# Nanobody design against a HigA family antidote protein

The target is an addiction module antidote protein of the HigA family, from Desulfarculaceae.

Target sequence: MYQKETPHPMHPGHVLLDQYLLPQQETISRLARRMKVPQGMLQRVVNGESPLCRALAHKLAQHYDQPVDYWLRLQVRYDQ

Starting nanobody, numbered sequentially like the target: EVQLVESGGGLVQPGGSLRLSCAASGRTDGITYVGWFRQAPGKGRELVASIFIRINEIYYPDSVEGRFTISRDNAKRMVYLQMNSLRAEDTAVYYCAAVVDVSPNANARYWGQGTQVTVSS

Predicted starting complex, target first:
Amino acid sequence: MYQKETPHPMHPGHVLLDQYLLPQQETISRLARRMKVPQGMLQRVVNGESPLCRALAHKLAQHYDQPVDYWLRLQVRYDQ
Amino acid sequence: EVQLVESGGGLVQPGGSLRLSCAASGRTDGITYVGWFRQAPGKGRELVASIFIRINEIYYPDSVEGRFTISRDNAKRMVYLQMNSLRAEDTAVYYCAAVVDVSPNANARYWGQGTQVTVSS
């Protein structure tokens, strides 16, 4: 049945949209401004079009009060 | 300019089922994401099901996986949430949300008004 039983890991940018931006009603422009990152860079990550780099991962973890490697682990899992 | 209207909420016993509907109207061509969220009293809004339409990727959190199913009827501009094996902890206001790409660097987001689901023992 499930030759693909291990679900393909979600892109970290989709996790950011689904589980953080939408439920907290946070916009990409406001988040980018608060984290002092380029909005276009953040938008491409949220769209799943660019990987979530180390610098952004650290800023997101600090912003959401998460373990420092939280977002990096998601990117590593997605890349496997 | 997208409008979303949820329906199908109600009172149900534990173990029961409900099907929620989200009707989309307006300029729906650009919708790239639809999701269902819920908010229980005293808690934040949380994701319960989503579709990333361009890549047909569907996601469920562990709390509802195997019990809830998201589906679409494109001809009717409807998104559904089938909820089975309902539990008291599923009691919440359920919202649908849609995301539209308005430019390469911006999204617009739309929410419905919500529909109450109450699971009482």

All structures and binding outcomes here are computed predictions, not measurements.

Trial 1. The nanobody takes D101Q/R109F, both in CDR3, and the modelled interface improves. R109 packed on target L22 and hydrogen-bonded to the backbone of E26. F109 gives up that bond but covers L17, L21 and L22, a leucine patch that plausibly suits an aromatic ring better than a charged side chain. Q101 grazes target N47, where D101 had no steady contact, and binder N107 picks up packing on I28. The pair becomes the baseline.

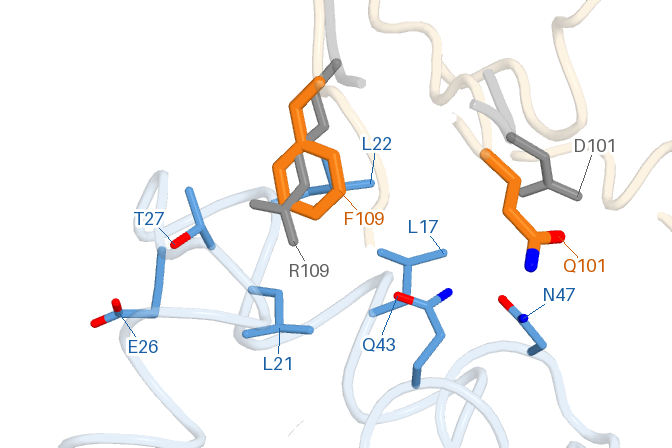
R109F and D101Q near target L17, L21, L22 and N47, with old side chains in gray, new ones in orange and target residues in blue. Dashes in these pictures mark polar contacts in a single prediction; the text goes by what most predictions agree on, which may be fewer bonds.

Trial 2. With S50D/N105R, the modelled interface deteriorates sharply. S50 in CDR2 hydrogen-bonded to target D18, and N105 in CDR3 bonded through its backbone to Q39. The variant has no reliable docked position, so its contacts cannot be read. Placing an aspartate against D18 probably brings charge repulsion, though the arginine may also contribute. The baseline stays.

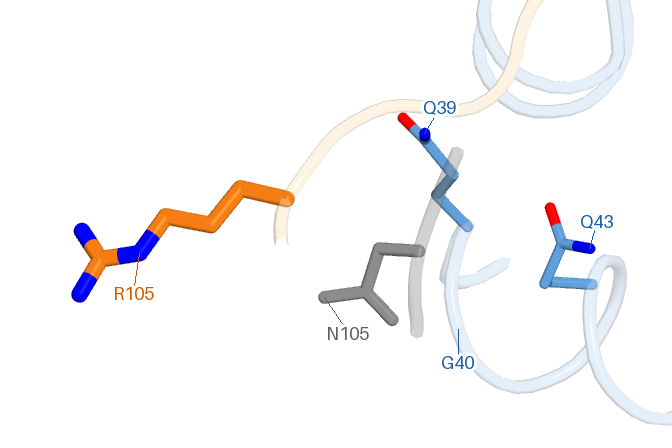
N105R laid onto the earlier design's pose, beside target Q39, G40 and Q43.

Trial 3. N105D/A106S, in CDR3, leaves the modelled interface essentially unchanged. D105 keeps the backbone hydrogen bond to target Q39, and S106 only brushes Q43, as the alanine did. A bond made by the main chain can survive a change of side chain, which may explain the tolerance. Neither mutation is kept.

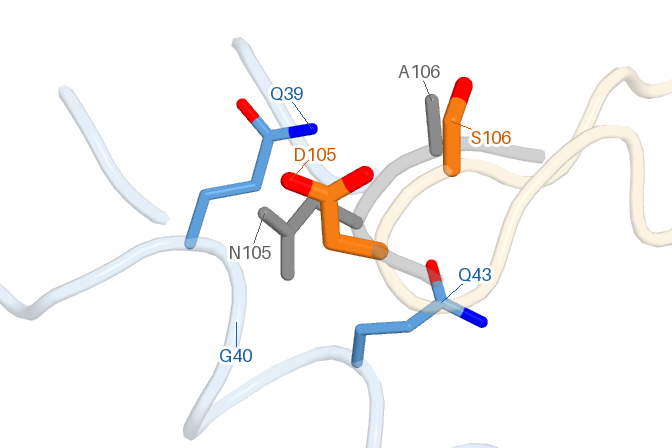
N105D and A106S with target Q39, G40 and Q43.

Trial 4. Y59F/Q101H makes the modelled interface deteriorate. In CDR2, F59 packs on target M10 just as the tyrosine did. H101 both packs on N47 and hydrogen-bonds to it, more than the glutamine managed, while binder F109 loses its contact with L21. That loss or the missing tyrosine hydroxyl could matter, but the contacts give no clear explanation. The baseline stands.

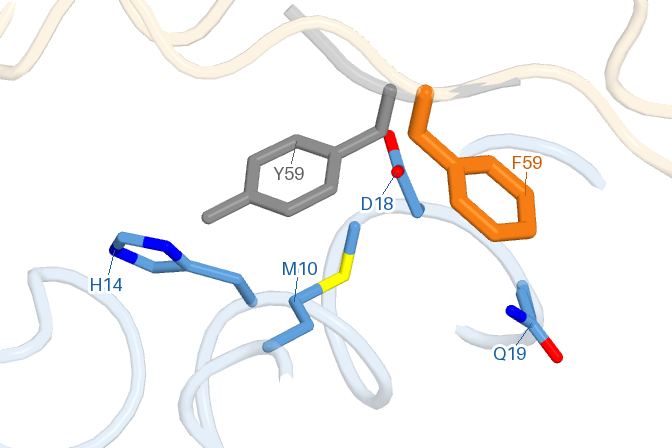
Y59F among target M10, H14, D18 and Q19.

Trial 5. Under Y33R/S50Y, the modelled interface deteriorates badly. Y33 in CDR1 packed on target L17, D18 and L22, and both it and S50 hydrogen-bonded to D18. No dependable binding arrangement is predicted for the variant. Arginine may be a poor substitute for a ring against the leucines, and a tyrosine at 50 may crowd D18. Both mutations are dropped.

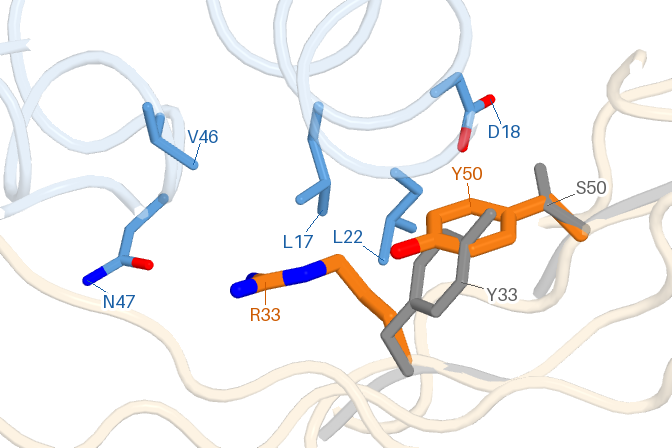
Y33R and S50Y superimposed on the earlier design's pose, near target L17, D18 and L22.

Trial 6. The modelled interface also deteriorates with Y33W/F109A. W33 still packs on target L17, D18 and L22 but lacks the tyrosine's hydrogen bond to D18. A109 only grazes L22, where phenylalanine covered the leucine patch, and the nanobody shifts on the target. Losing the polar anchor and uncovering the patch are both plausible costs. The baseline is retained.

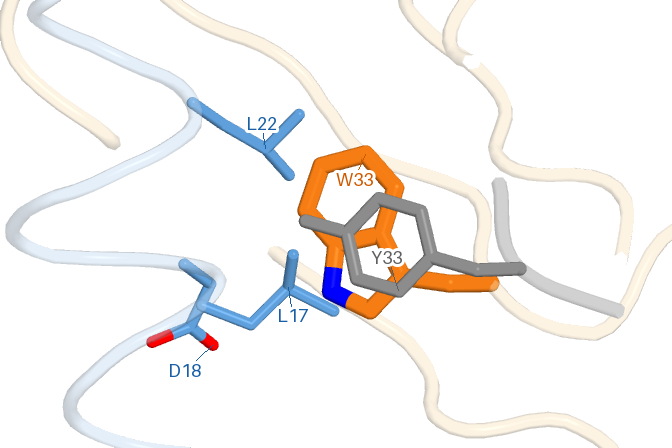
Y33W against target L17, D18 and L22.

Trial 7. Y33N/Q101H/N105Q brings a large deterioration in the modelled interface. The nanobody can no longer be placed with confidence, so only the old contacts are known: Y33 on target L17, D18 and L22, Q101 lightly on N47, and the backbone of N105 on Q39. Asparagine is probably too short and polar to replace the tyrosine ring, but its effect cannot be separated from the other two. None is kept.

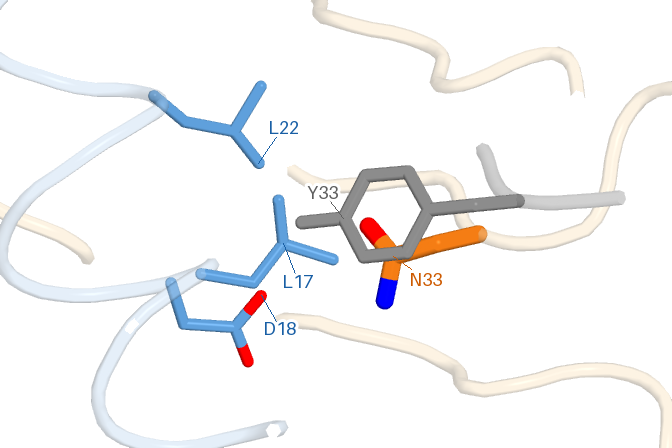
Y33N with target L17, D18 and L22.

Trial 8. With F52N/Y59L in CDR2, the modelled interface deteriorates steeply. F52 lay across target M10, H14, L17 and D18, and Y59 packed on M10. Again the prediction settles on no trustworthy placement. Removing both rings likely leaves too little surface to pack against this part of the target. The baseline holds.

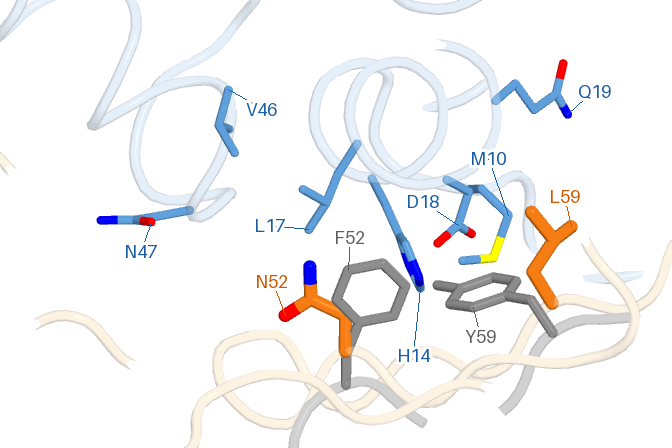
F52N and Y59L near target M10, H14, L17 and D18.

Trial 9. R54G/V99T causes the modelled interface to deteriorate severely. R54 in CDR2 only brushed target N47 and E49, and G54 makes no steady contact. In CDR3, V99 packed on L22, whereas T99 packs on L17, and binder F109 loses L21. These changes look small for such a drop. A hydroxyl beside the leucines or a looser glycine-containing loop might be responsible. The pair is discarded.

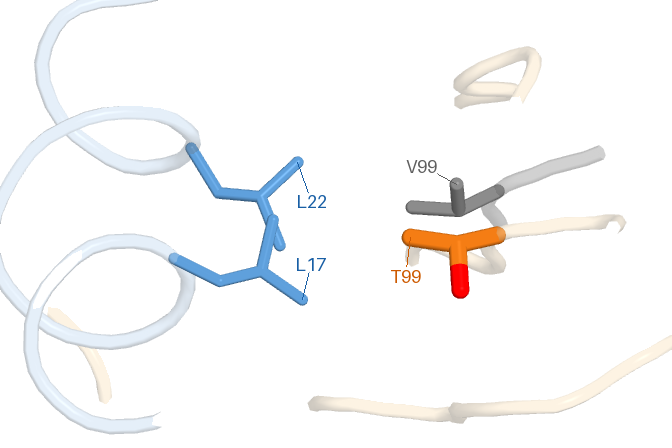
V99T beside target L17 and L22.

Trial 10. The modelled interface deteriorates heavily with Y33F/F52L/Q101Y. F33 keeps the tyrosine's packing but cannot hydrogen-bond to target D18. L52 reaches only H14, giving up M10, L17 and D18, while Y101 packs on Q43 and N47. The nanobody shifts, with its E57 gaining M10 and its framework R45 losing P23. The added packing apparently cannot offset the weaker hold around D18, and the baseline stays.

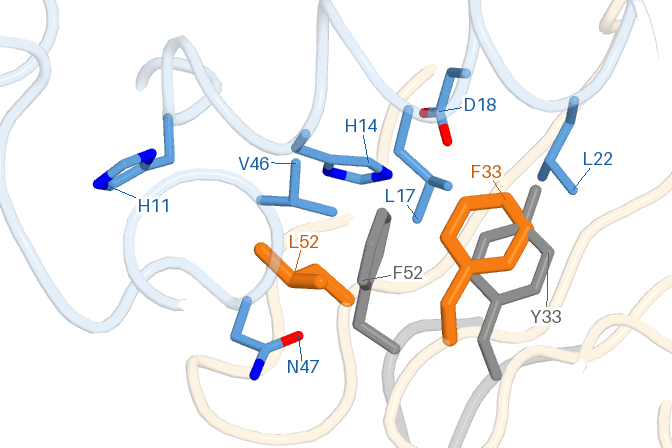
Y33F and F52L near target H14, L17, D18 and L22.

Trial 11. With F52H/A106D/N107S, the modelled interface improves. H52 packs less widely than phenylalanine but stays on target H14 and adds a hydrogen bond to D18. D106 replaces alanine's slight touch on Q43 with a bond to Q39 and a backbone bond to Q43. S107 gives up asparagine's packing on I28 and bonds to Q43 through both side chain and backbone. Elsewhere in the binder, Q101 now packs on Q43 and bonds to N47, I55 packs on H14, and R45 leaves P23. A richer hydrogen-bond network is the likely benefit, and all three mutations enter the baseline.

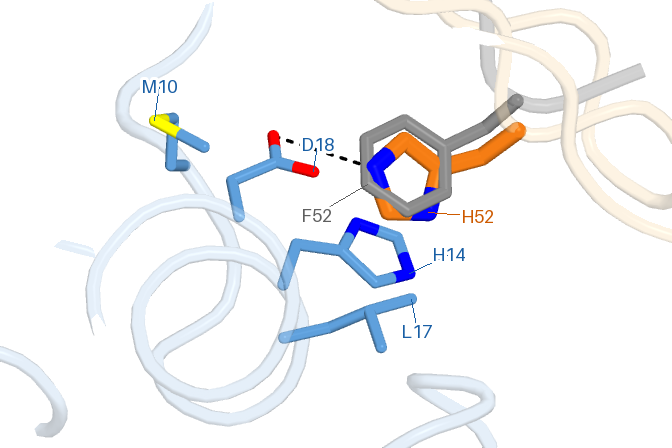
F52H with target M10, H14, L17 and D18.

Trial 12. S50R/F109W leaves the modelled interface about level. R50 replaces the serine's hydrogen bond to target D18 with a salt bridge. W109 keeps the leucine patch, extends over Q25, E26, T27 and I28, and bonds to the E26 backbone, while binder R45 regains P23. However, Y33 stops packing on D18, H52 loses its bond to D18, and I55 leaves H14. Gains and losses may cancel, and the pair is not adopted.

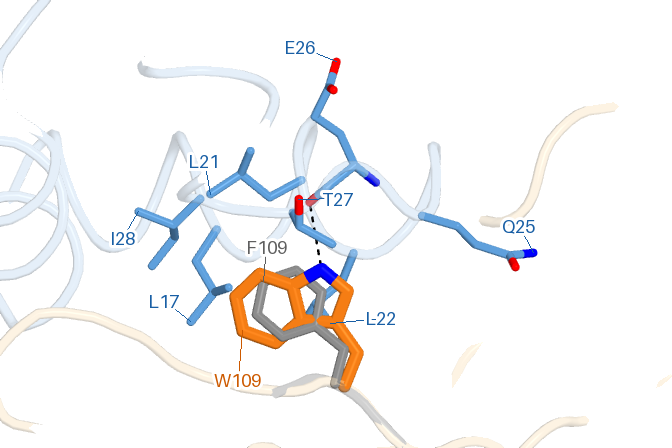
F109W alongside target L17, L21, L22 and Q25 to I28.

Trial 13. With S50F/R54I, the modelled interface deteriorates sharply. F50 packs on target M10 and D18 but cannot make the serine's hydrogen bond. R54 forms a salt bridge with E49 in this baseline, whereas I54 has no steady contact. The nanobody moves, its H52 losing D18 and its F37 losing P23. A nonpolar ring against a carboxylate deprived of bonding partners is a plausible cost, as is the lost salt bridge. The baseline is unchanged.

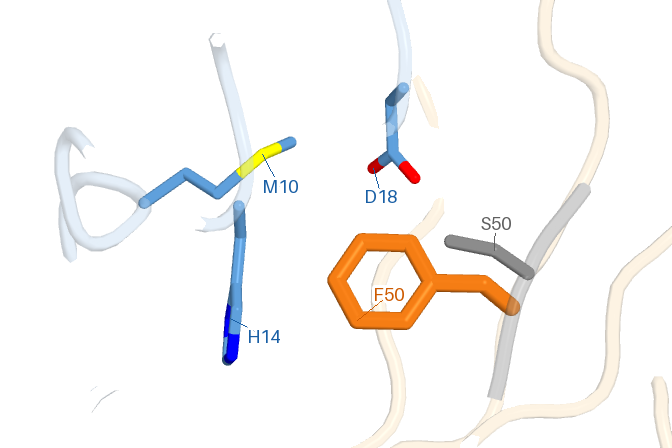
S50F next to target M10, H14 and D18.

Trial 14. N56Q/Y59N, in CDR2, makes no appreciable difference to the modelled interface. Position 56 has no steady contact with either side chain. In this baseline Y59 packs on target M10 and H14 and hydrogen-bonds to H14. N59 keeps only M10, but binder E57 takes up a bond to H14, which may compensate. Neither mutation is carried forward.

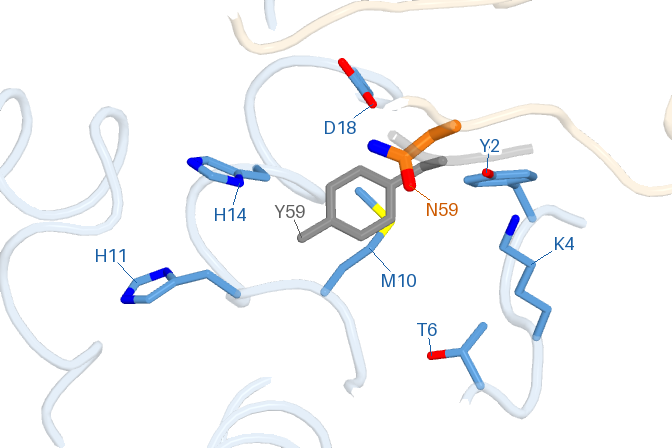
Y59N near target M10, H11, H14 and D18.

Trial 15. R54I/I55V, also in CDR2, improves the modelled interface. I54 trades the salt bridge with target E49 for packing on N47 and E49. The smaller V55 only skims H14, N47 and G48, where isoleucine packed on H14. Binder H52 gains packing on L17, and E57 on H14, suggesting that the loop settles into a better fit. R54I also appeared in trial 13, so that deterioration probably owed more to S50F. This pair joins the baseline.

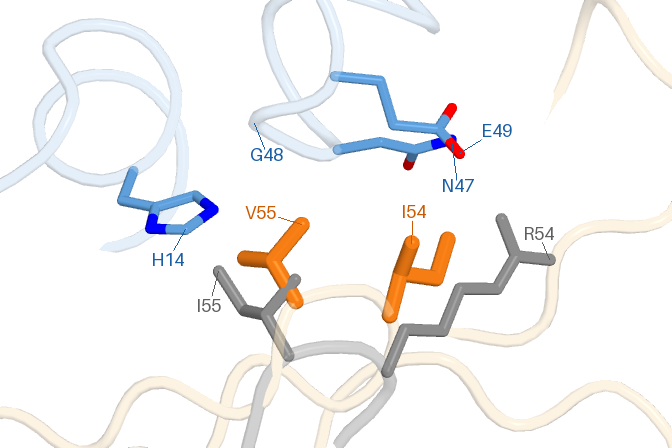
R54I and I55V with target H14, N47, G48 and E49.

Trial 16. The modelled interface deteriorates greatly with E57L/S107E. E57 hydrogen-bonded to target H8 and packed on H14, while L57 just brushes H14. E107 abandons the serine's bonds to Q43, instead packing on I28 and bonding to its backbone. Binder H52 loses its H14 bond and L17 packing, and N105 swaps packing on G40 for a bond to that residue's backbone. Disturbing the polar networks of both CDR2 and CDR3 likely accounts for the drop. The baseline stands.

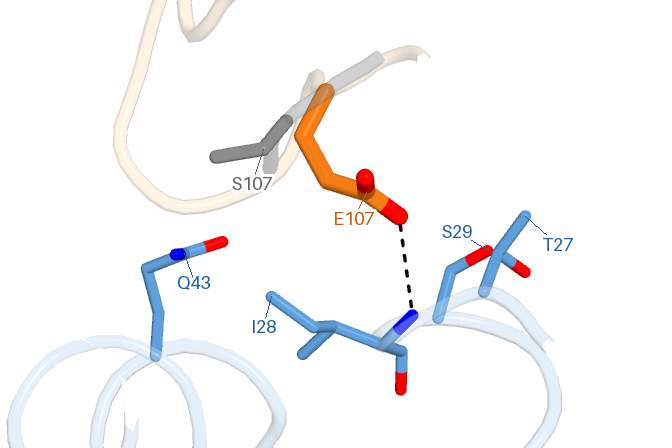
S107E near target T27, I28, S29 and Q43.

Trial 17. With E57F/F109L, the modelled interface deteriorates. F57 packs on target H8, M10 and H14 but loses the glutamate's bond to H8. Binder H52 and Y59 both lose their bonds to H14, and H52 also leaves L17. L109 reaches L22 alone, without L17 or L21, so hydrophobicity by itself seems insufficient to cover this patch. Both mutations are set aside.

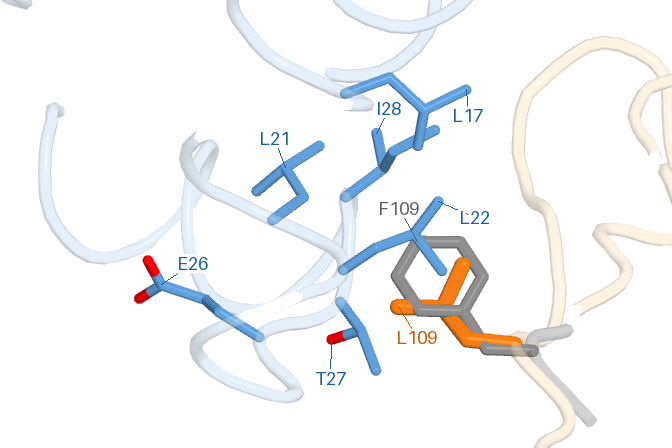
F109L with target L17, L21, L22 and E26 to I28.

Trial 18. I54F/Y59L produces a large deterioration in the modelled interface. F54 makes no steady contact, losing the isoleucine's packing on target N47 and E49. L59 packs on K4 and M10 but gives up the tyrosine's packing on H14 and its bonds to H14 and the H11 backbone. Binder H52 loses its H14 bond and L17 packing, and E57 stops packing on H14, so the whole CDR2 fit appears to loosen. The baseline is kept.

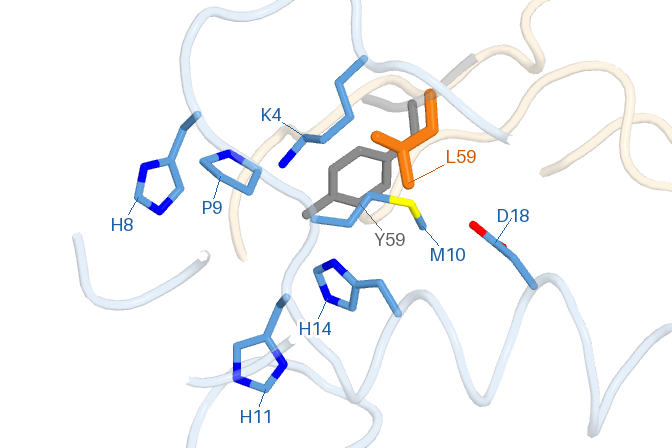
Y59L near target K4, M10, H11 and H14.

The best design is the baseline from trial 15, carrying F52H/R54I/I55V/D101Q/A106D/N107S/R109F. Its modelled interface is confidently predicted and greatly improved over the start.

Final sequence: EVQLVESGGGLVQPGGSLRLSCAASGRTDGITYVGWFRQAPGKGRELVASIHIIVNEIYYPDSVEGRFTISRDNAKRMVYLQMNSLRAEDTAVYYCAAVVQVSPNDSAFYWGQGTQVTVSS

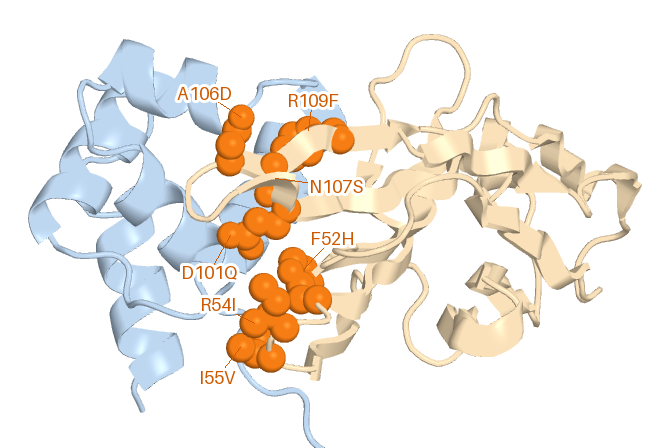
The whole final complex, with the target in pale blue, the binder in pale orange and the side chains that differ from the start as orange spheres.

The predictions favor a binder that covers the target's leucine patch and hydrogen-bonds to the polar residues around it, although mutations always came in groups, so single-position preferences are inferred. Over target L17, L21 and L22, they favor an aromatic at binder 109, phenylalanine or possibly tryptophan, supported by V99 and the framework residues F37 and W111. Around target D18 and H14, they favor Y33, S50 and H52, which all bond to D18, with E57 and Y59 extending the network to H8 and H11. Arginine at 50 and asparagine at 59 appear tolerated. Target Q39, Q43 and N47 suit the polar CDR3 residues Q101, D106 and S107, helped by the backbone of 105. Isoleucine at 54, paired with valine at 55, fits against N47 and E49.

The predictions argue against replacing Y33, putting an acidic or aromatic residue at 50, losing the ring at 52 or 109, or making 57 or 59 purely hydrophobic. Glycine or phenylalanine at 54, threonine at 99 and glutamate at 107 also appear only in variants whose modelled interface deteriorates.